Q: The target is a DUF2218 domain-containing protein from Actinomycetes.

Target sequence: MTFVSEGTSATDRAERYGSQLVKHFTHKDLEGSWEDGRGFVRFSAGLASFTAAPDALRLRVEADSEEGVERLRDVVERHLVRFGTRDELTVTWSDSGSEN

Starting nanobody: QGQLVESGGGLVQPGGSLRLSCADAGSFFSISSMAWYRQAPGKERELVARIYIGGSIYYADFVKGRFTISRDNAKSTLYLQMNSLKPEDTAMYYCARSDPSSYDFKDYWGQGTRVTVSA

The two are predicted to dock like this:
């Protein structure tokens, strides 16, 4: 069973922040890539994926448990907020839901 | 850096209320997610609630509606308001703070505060 949560961070610099997030984690030897405004990082708890829109960075986290989704929300949000301090970035998450 | 210190536990009758507090002396409180976990004797530690940096909140199904997590960044303090307490809520309650730079999901933990719900 896969649990999913989606998040949004309003910014007109979504490409910049999305690529920065993925690059940060791949420099820590996590599997990931960023290409054409989309990217992902695979964590031990599950998968985080990102899409740059003109007005927002869209986030999606998925894991095999609600606790895994919890962890992914936390790690992604903490890093994005830190990288976006000057722009005062925030993240709003949906409630998690199961798939399949 | 930073010590998490829980307080507010005690003995309470079924149906009663307690407010747990967790003080964080470190400098990472406002840039970290915070959570409450609990562990009953002979059971694994389980997530009760988490509050994220941006204010989103998660509650485990077993506590939804009875407990409220909140934080006060100015006081570097996390709270858990526990209402309508039941005997099955008896456990050691732990505060946890995420490591702001961690990607391996390790947390910093307090030593816990005991909650006992019985007549």
């Amino acid at each position: 069973m896969t649990f999913v949560s989606e998040g949004t961070s309003a910014t007109d610099r979504a490409e910049r922040y999305g690529s920065q997030l993925v690059k940060h984690f791949t420099h820590k030897d996590l599997e990931g890539s960023w290409e054409d405004g989309r990217g992902f990082v695979r964590f031990s708890a599950g998968l985080a994926s990102f899409t740059a829109a003109p007005d927002a960075l869209r986030l999606r986290v998925e894991a095999d448990s609600e606790e895994g989704v919890e962890r992914l929300r936390d790690v992604v949000e903490r890093h994005l907020v830190r990288f976006g301090t000057r722009d005062e970035l925030t993240v709003t998450w949906s409630d998690s839901g199961s798939e399949n | 850096q930073g010590q998490l210190v829980e307080s507010g536990g005690g003995l309470v009758q079924p149906g009663g209320s307690l407010r747990l507090s967790c003080a964080d002396a470190g400098s990472f409180f406002s840039i970290s997610s915070m959570a409450w976990y609990r562990q009953a004797p002979g059971k694994e530690r389980e997530l009760v609630a988490r509050i994220y940096i941006g204010g989103s909140i998660y509650y485990a199904d077993f506590v939804k509606g009875r407990f409220t997590i909140s934080r006060d960044n100015a006081k570097s303090t996390l709270y858990l308001q526990m209402n309508s307490l039941k005997p099955e809520d008896t456990a050691m309650y732990y505060c946890a703070r995420s490591d702001p730079s961690s990607y391996d999901f390790k947390d910093y933990w307090g030593q816990g505060t005991r909650v006992t719900v019985s007549a």

A: Every structure and binding effect here is computed, with nothing measured in an assay.

Q: Binder S32 in CDR1 grazes target R78, and the backbone of P100 in CDR3 hydrogen-bonds to it. How does S32W/P100N bind compared with the start?

A: More weakly, the prediction says, and with no reliable pose. Tryptophan may crowd the site, or losing proline may loosen CDR3.

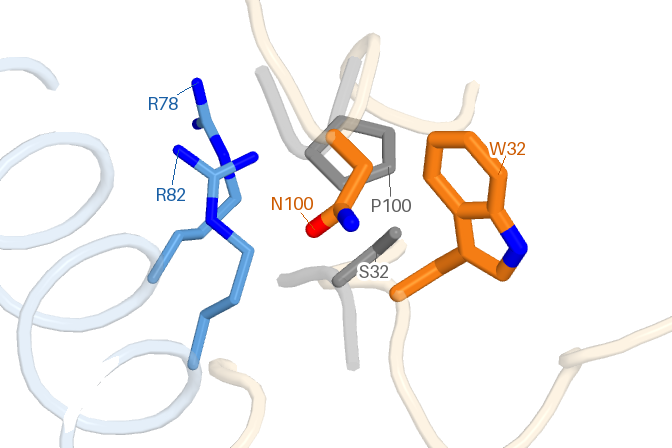
S32W/P100N near target R78 and R82, with old side chains gray, new ones orange and target residues blue. Dashes in these pictures mark polar contacts in a single prediction; the text goes by what most predictions agree on, which may be fewer bonds.

Q: Binder S102, also in CDR3, makes another backbone hydrogen bond to target R78. Does P100F/S102G help or hurt?

A: It hurts predicted binding, and the placement is uncertain. Removing proline and adding glycine could both make the loop too flexible.

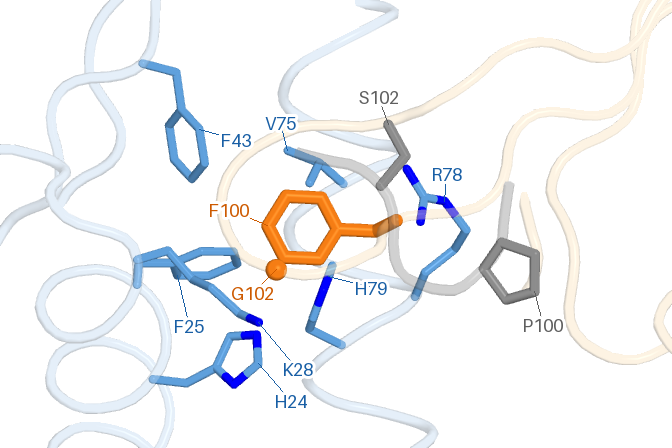
P100F/S102G overlaid on the earlier pose, near target F25, R78 and H79.

Q: In CDR1, S33 hydrogen-bonds to target D74. In CDR2, Y58 bonds to target E66 and rests against E70. Is S33L/Y58T favourable or unfavourable?

A: Unfavourable, as modelled. New contacts are unclear, but leucine lacks serine's hydroxyl, and threonine probably cannot match tyrosine's reach.

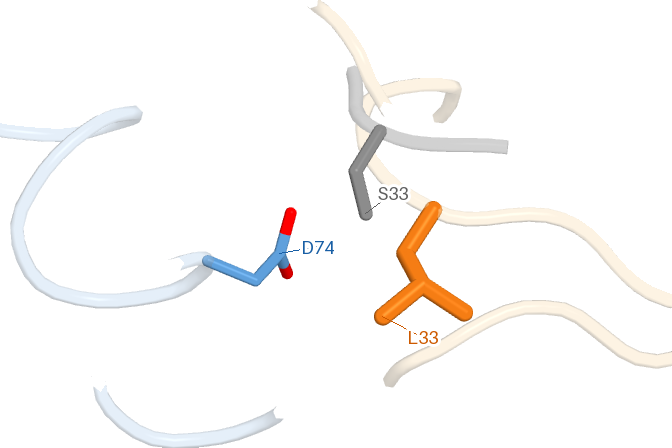
S33L beside target D74.

Q: In CDR3, D99's backbone bonds to target R78, while Y103 lies against target F25, K28 and L30. Is D99G/Y103D an upgrade or a downgrade?

A: A predicted downgrade, without a dependable pose. Aspartate probably suits that largely nonpolar patch poorly, though the glycine may contribute.

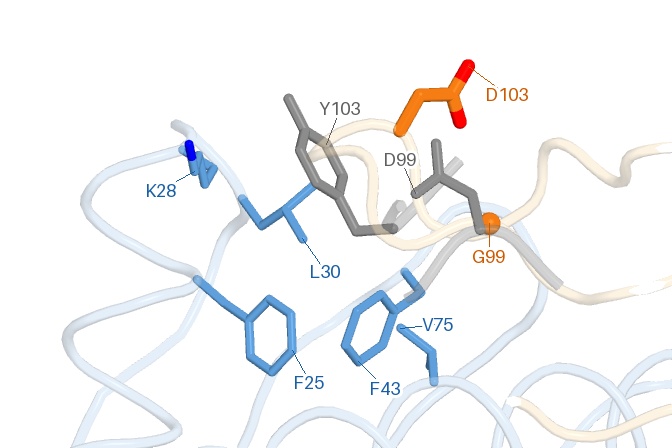
D99G/Y103D overlaid on the earlier pose, near target F25, K28 and L30.

Q: Next to binder D99, S98 hydrogen-bonds to target D74 and R78. Does S98E/D99Y damage the interface?

A: Yes, binding is expected to suffer. The geometry is unresolved, but glutamate could repel target D74, and tyrosine removes a charge from the loop.

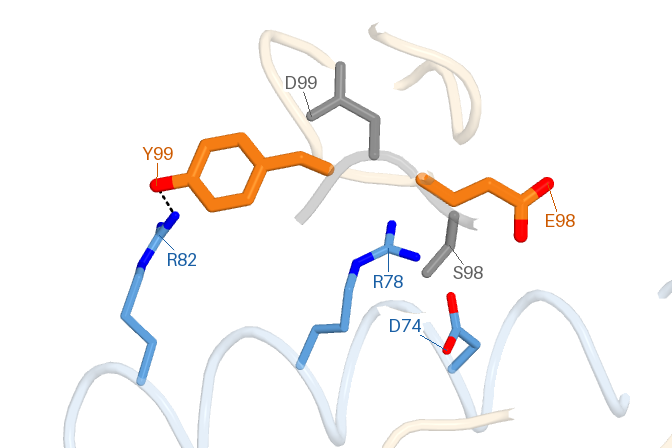
S98E/D99Y with target D74, R78 and R82.

Q: Y52 in CDR2 bonds to the backbone of target E70 and presses against E70, R73 and D74. How does Y52F/S98G, which also removes that serine, compare with the start?

A: It is predicted to bind less tightly, with no convincing pose. Each swap deletes a hydrogen-bonding hydroxyl, so either could be responsible.

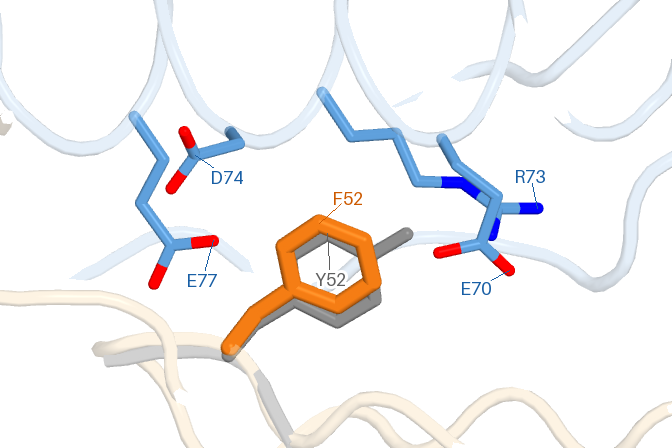
Y52F overlaid on the earlier pose, among target E70, R73, D74 and E77.

Q: G54 in CDR2 bonds through its backbone to target E77, and S101 in CDR3 brushes target R78, H79 and R82. Does G54Y/S101D help or hurt?

A: It hurts in the prediction. No trustworthy contacts emerge, though tyrosine may not fit where glycine does.

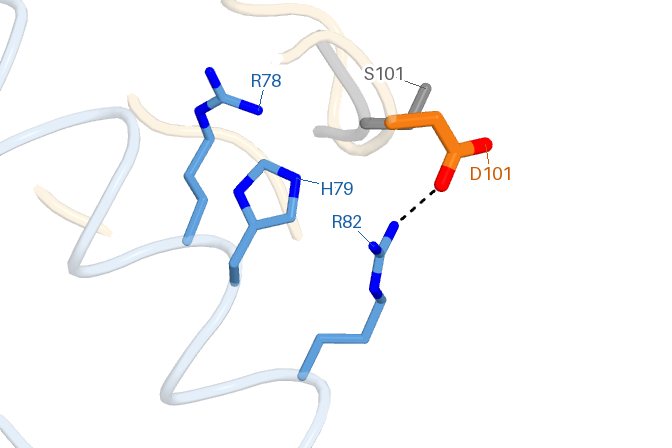
S101D near target R78, H79 and R82.

Q: D107 in CDR3 forms a salt bridge with target R71. Is changing it along with that glycine, in G54N/D107N, favourable?

A: It is computed to be unfavourable, and the pose is doubtful. Neutral N107 cannot keep the salt bridge, and position 54 may need glycine's backbone freedom.

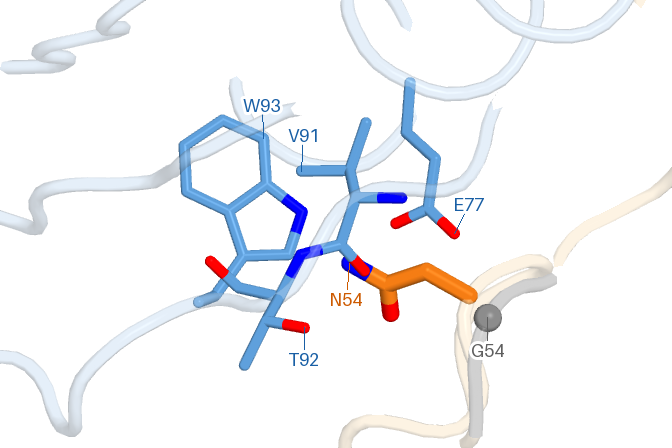
G54N overlaid on the earlier pose, near target E77 and W93.

Q: Y52F/D99H alters binder residues that bond to target E70 and R78, respectively. Upgrade or downgrade?

A: A modelled downgrade with no settled placement, so the start remains the current lead. The missing hydroxyl or the missing negative charge could explain it.

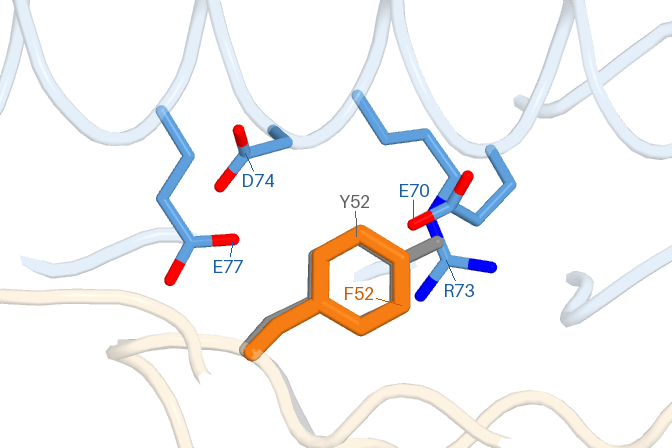
Y52F with target E70, R73, D74 and E77.

Q: I57 in CDR2 has no consistent target contact, and binder D99 has its backbone bond to target R78. Does I57T/D99E harm the interface?

A: No, predicted binding benefits, and this becomes the current lead. T57 still makes no regular contact, and E99 keeps the backbone bond. Binder I53 loses its packing against target V81, and binder S98 its bond to target R78. These contacts don't explain the gain.

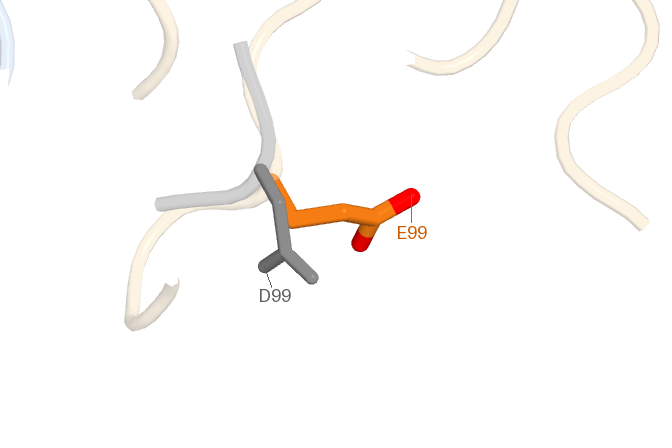
D99E, with no target residue near enough to draw.

Q: In this lead, binder S33 bonds to target D74, and I53 in CDR2 leans on target R78. How does S33K/I53E bind by comparison?

A: Far more weakly, by prediction, and without a credible pose. Lysine could pair with target D74 but, like leucine, may be too large here. Glutamate also replaces a nonpolar contact and could repel target E77.

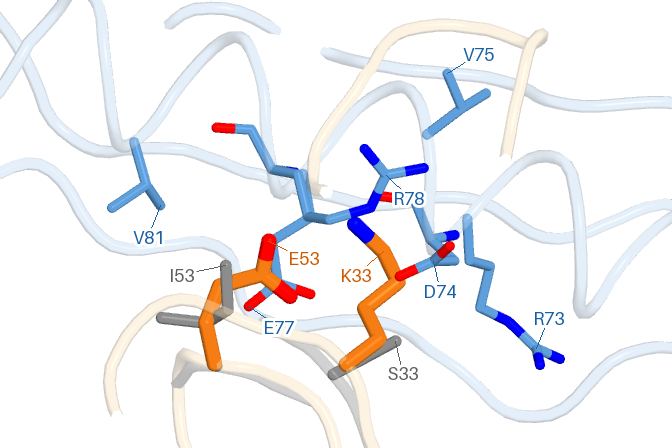
S33K/I53E overlaid on the earlier pose, near target D74, E77 and R78.

Q: Binder S101 now has a backbone bond to target H79, and binder Y103 still meets target F25, K28 and L30. Does S101Y/Y103F help or hurt?

A: It helps modelled binding, and both swaps join the current lead. Y101 lies against target R82, F103 keeps the same neighbours, and binder S98 regains its bond to target R78. The ring at 101 may add useful packing, while the hydroxyl at 103 seems dispensable, but neither swap is isolated.

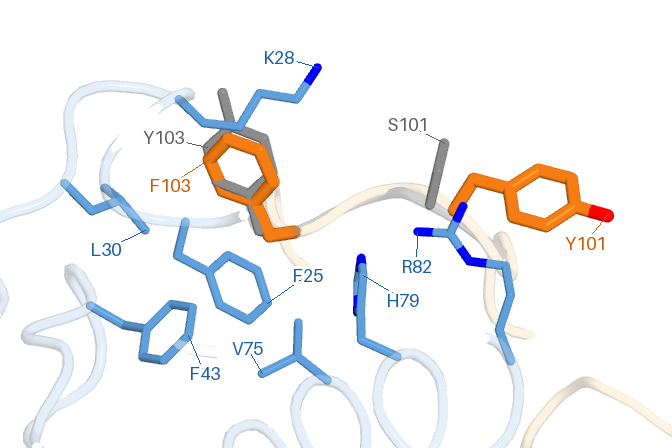
S101Y/Y103F with target F25, K28, L30 and R82.

Q: Here binder Y52 hydrogen-bonds to both target E70 and R73, and binder E99's backbone bonds to target R78. Is Y52F/E99G favourable or unfavourable?

A: Strongly unfavourable in the prediction, leaving no reliable contacts to read. Every variant with Y52F fares worse, suggesting that its hydroxyl matters, although a second swap always accompanies it.

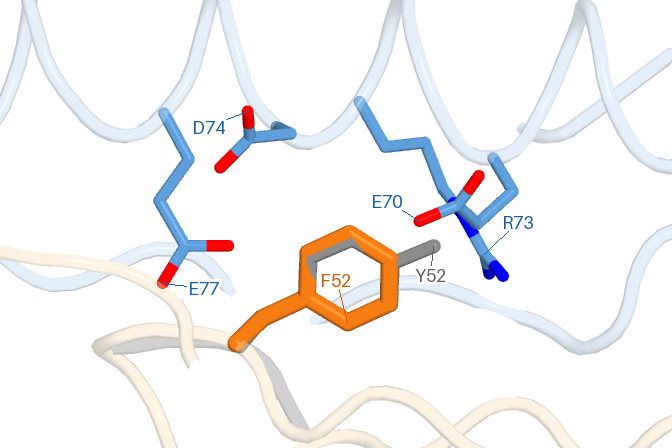
Y52F beside target E70, R73, D74 and E77.

Q: F105 in CDR3 nestles among target F43, A45, R71 and V75, with a backbone bond to R71. Binder S102's backbone bonds to target R78. Is S102E/F105M an upgrade or a downgrade?

A: A large predicted downgrade, with an uncertain pose. Methionine may fill the ring's space poorly, and glutamate may disturb the loop around target R78.

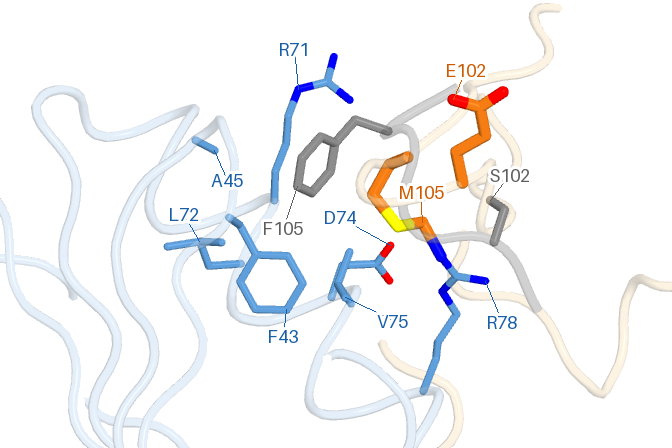
S102E/F105M near target F43, R71, V75 and R78.

Q: Binder F103 touches target F25, K28 and L30, and binder F105 covers the patch around target F43. Does F103Q/F105W damage the interface?

A: Yes, computed binding suffers badly, and no clear pose emerges. Glutamine probably gives up nonpolar packing, while tryptophan may be too bulky.

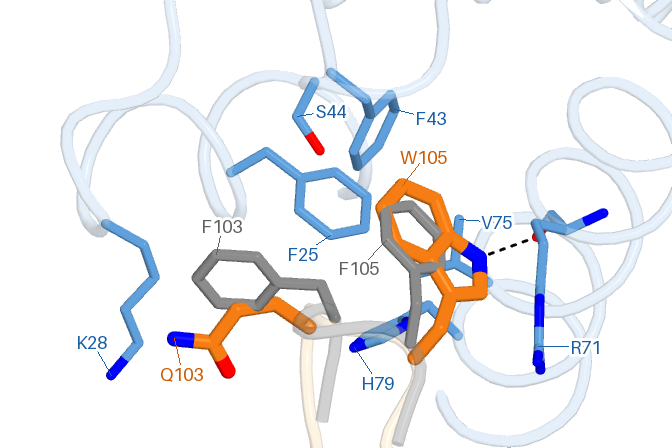
F103Q/F105W among target F25, K28, F43 and V75.

Q: S56 in CDR2 touches target W93 and bonds to its backbone, while binder E99's backbone bonds to target R78. How does S56F/E99D compare with the current lead?

A: It is predicted to bind more tightly and takes over as the current lead. F56 trades the hydrogen bond for packing against both target R73 and W93, and the restored D99 keeps its backbone bond. Binder Y52 and I53 gain packing against target E77 and V81, respectively, and binder Y101 gains a backbone bond to target H79. Binder I53 loses its backbone bond to target E77, and binder S98 its contacts with target R78. Broader packing plausibly outweighs those losses, though either swap may contribute.

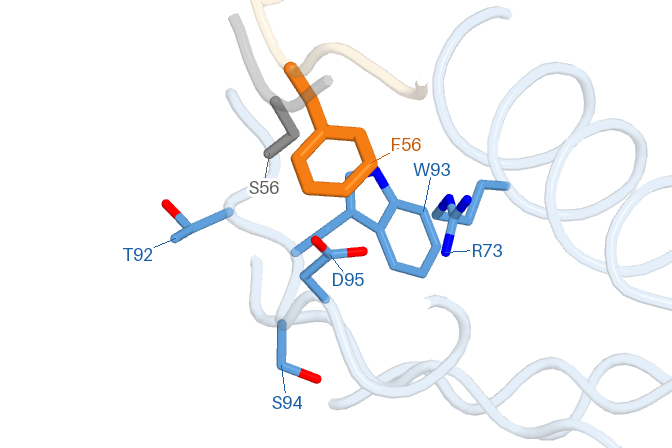
S56F beside target R73 and W93.

Q: Which design is best overall?

A: That one, carrying S56F/I57T/S101Y/Y103F relative to the start. Its predicted binding is far better, with moderate confidence in the modelled interface.

Final sequence: QGQLVESGGGLVQPGGSLRLSCADAGSFFSISSMAWYRQAPGKERELVARIYIGGFTYYADFVKGRFTISRDNAKSTLYLQMNSLKPEDTAMYYCARSDPYSFDFKDYWGQGTRVTVSA

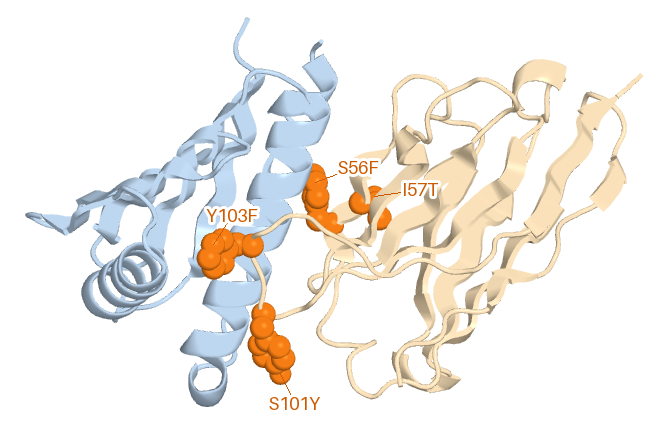
The final complex, with the target pale blue, the binder pale orange and side chains that differ from the start as orange spheres.

Q: What does this target want from a binder?

A: The predictions favour aromatic packing: phenylalanines at binder 103 and 105 against target F25, L30, F43 and V75, phenylalanine at 56 against target R73 and W93, and tyrosine at 101 against target R82.

They also favour keeping the polar contacts: a small serine at 33 for target D74, tyrosine at 52 for target E70 and R73, glycine at 54 beside target E77, and aspartate at 107 for target R71. The binder's backbone at 99, 100 and 102 holds target R78, with either acidic residue tolerated at 99.

They disfavour bulk at 33 or 54, polar replacements for the ring at 103, resizing 105, and disturbing binder S98, P100 or S102. Because every variant pairs two swaps, each single-position preference remains an inference.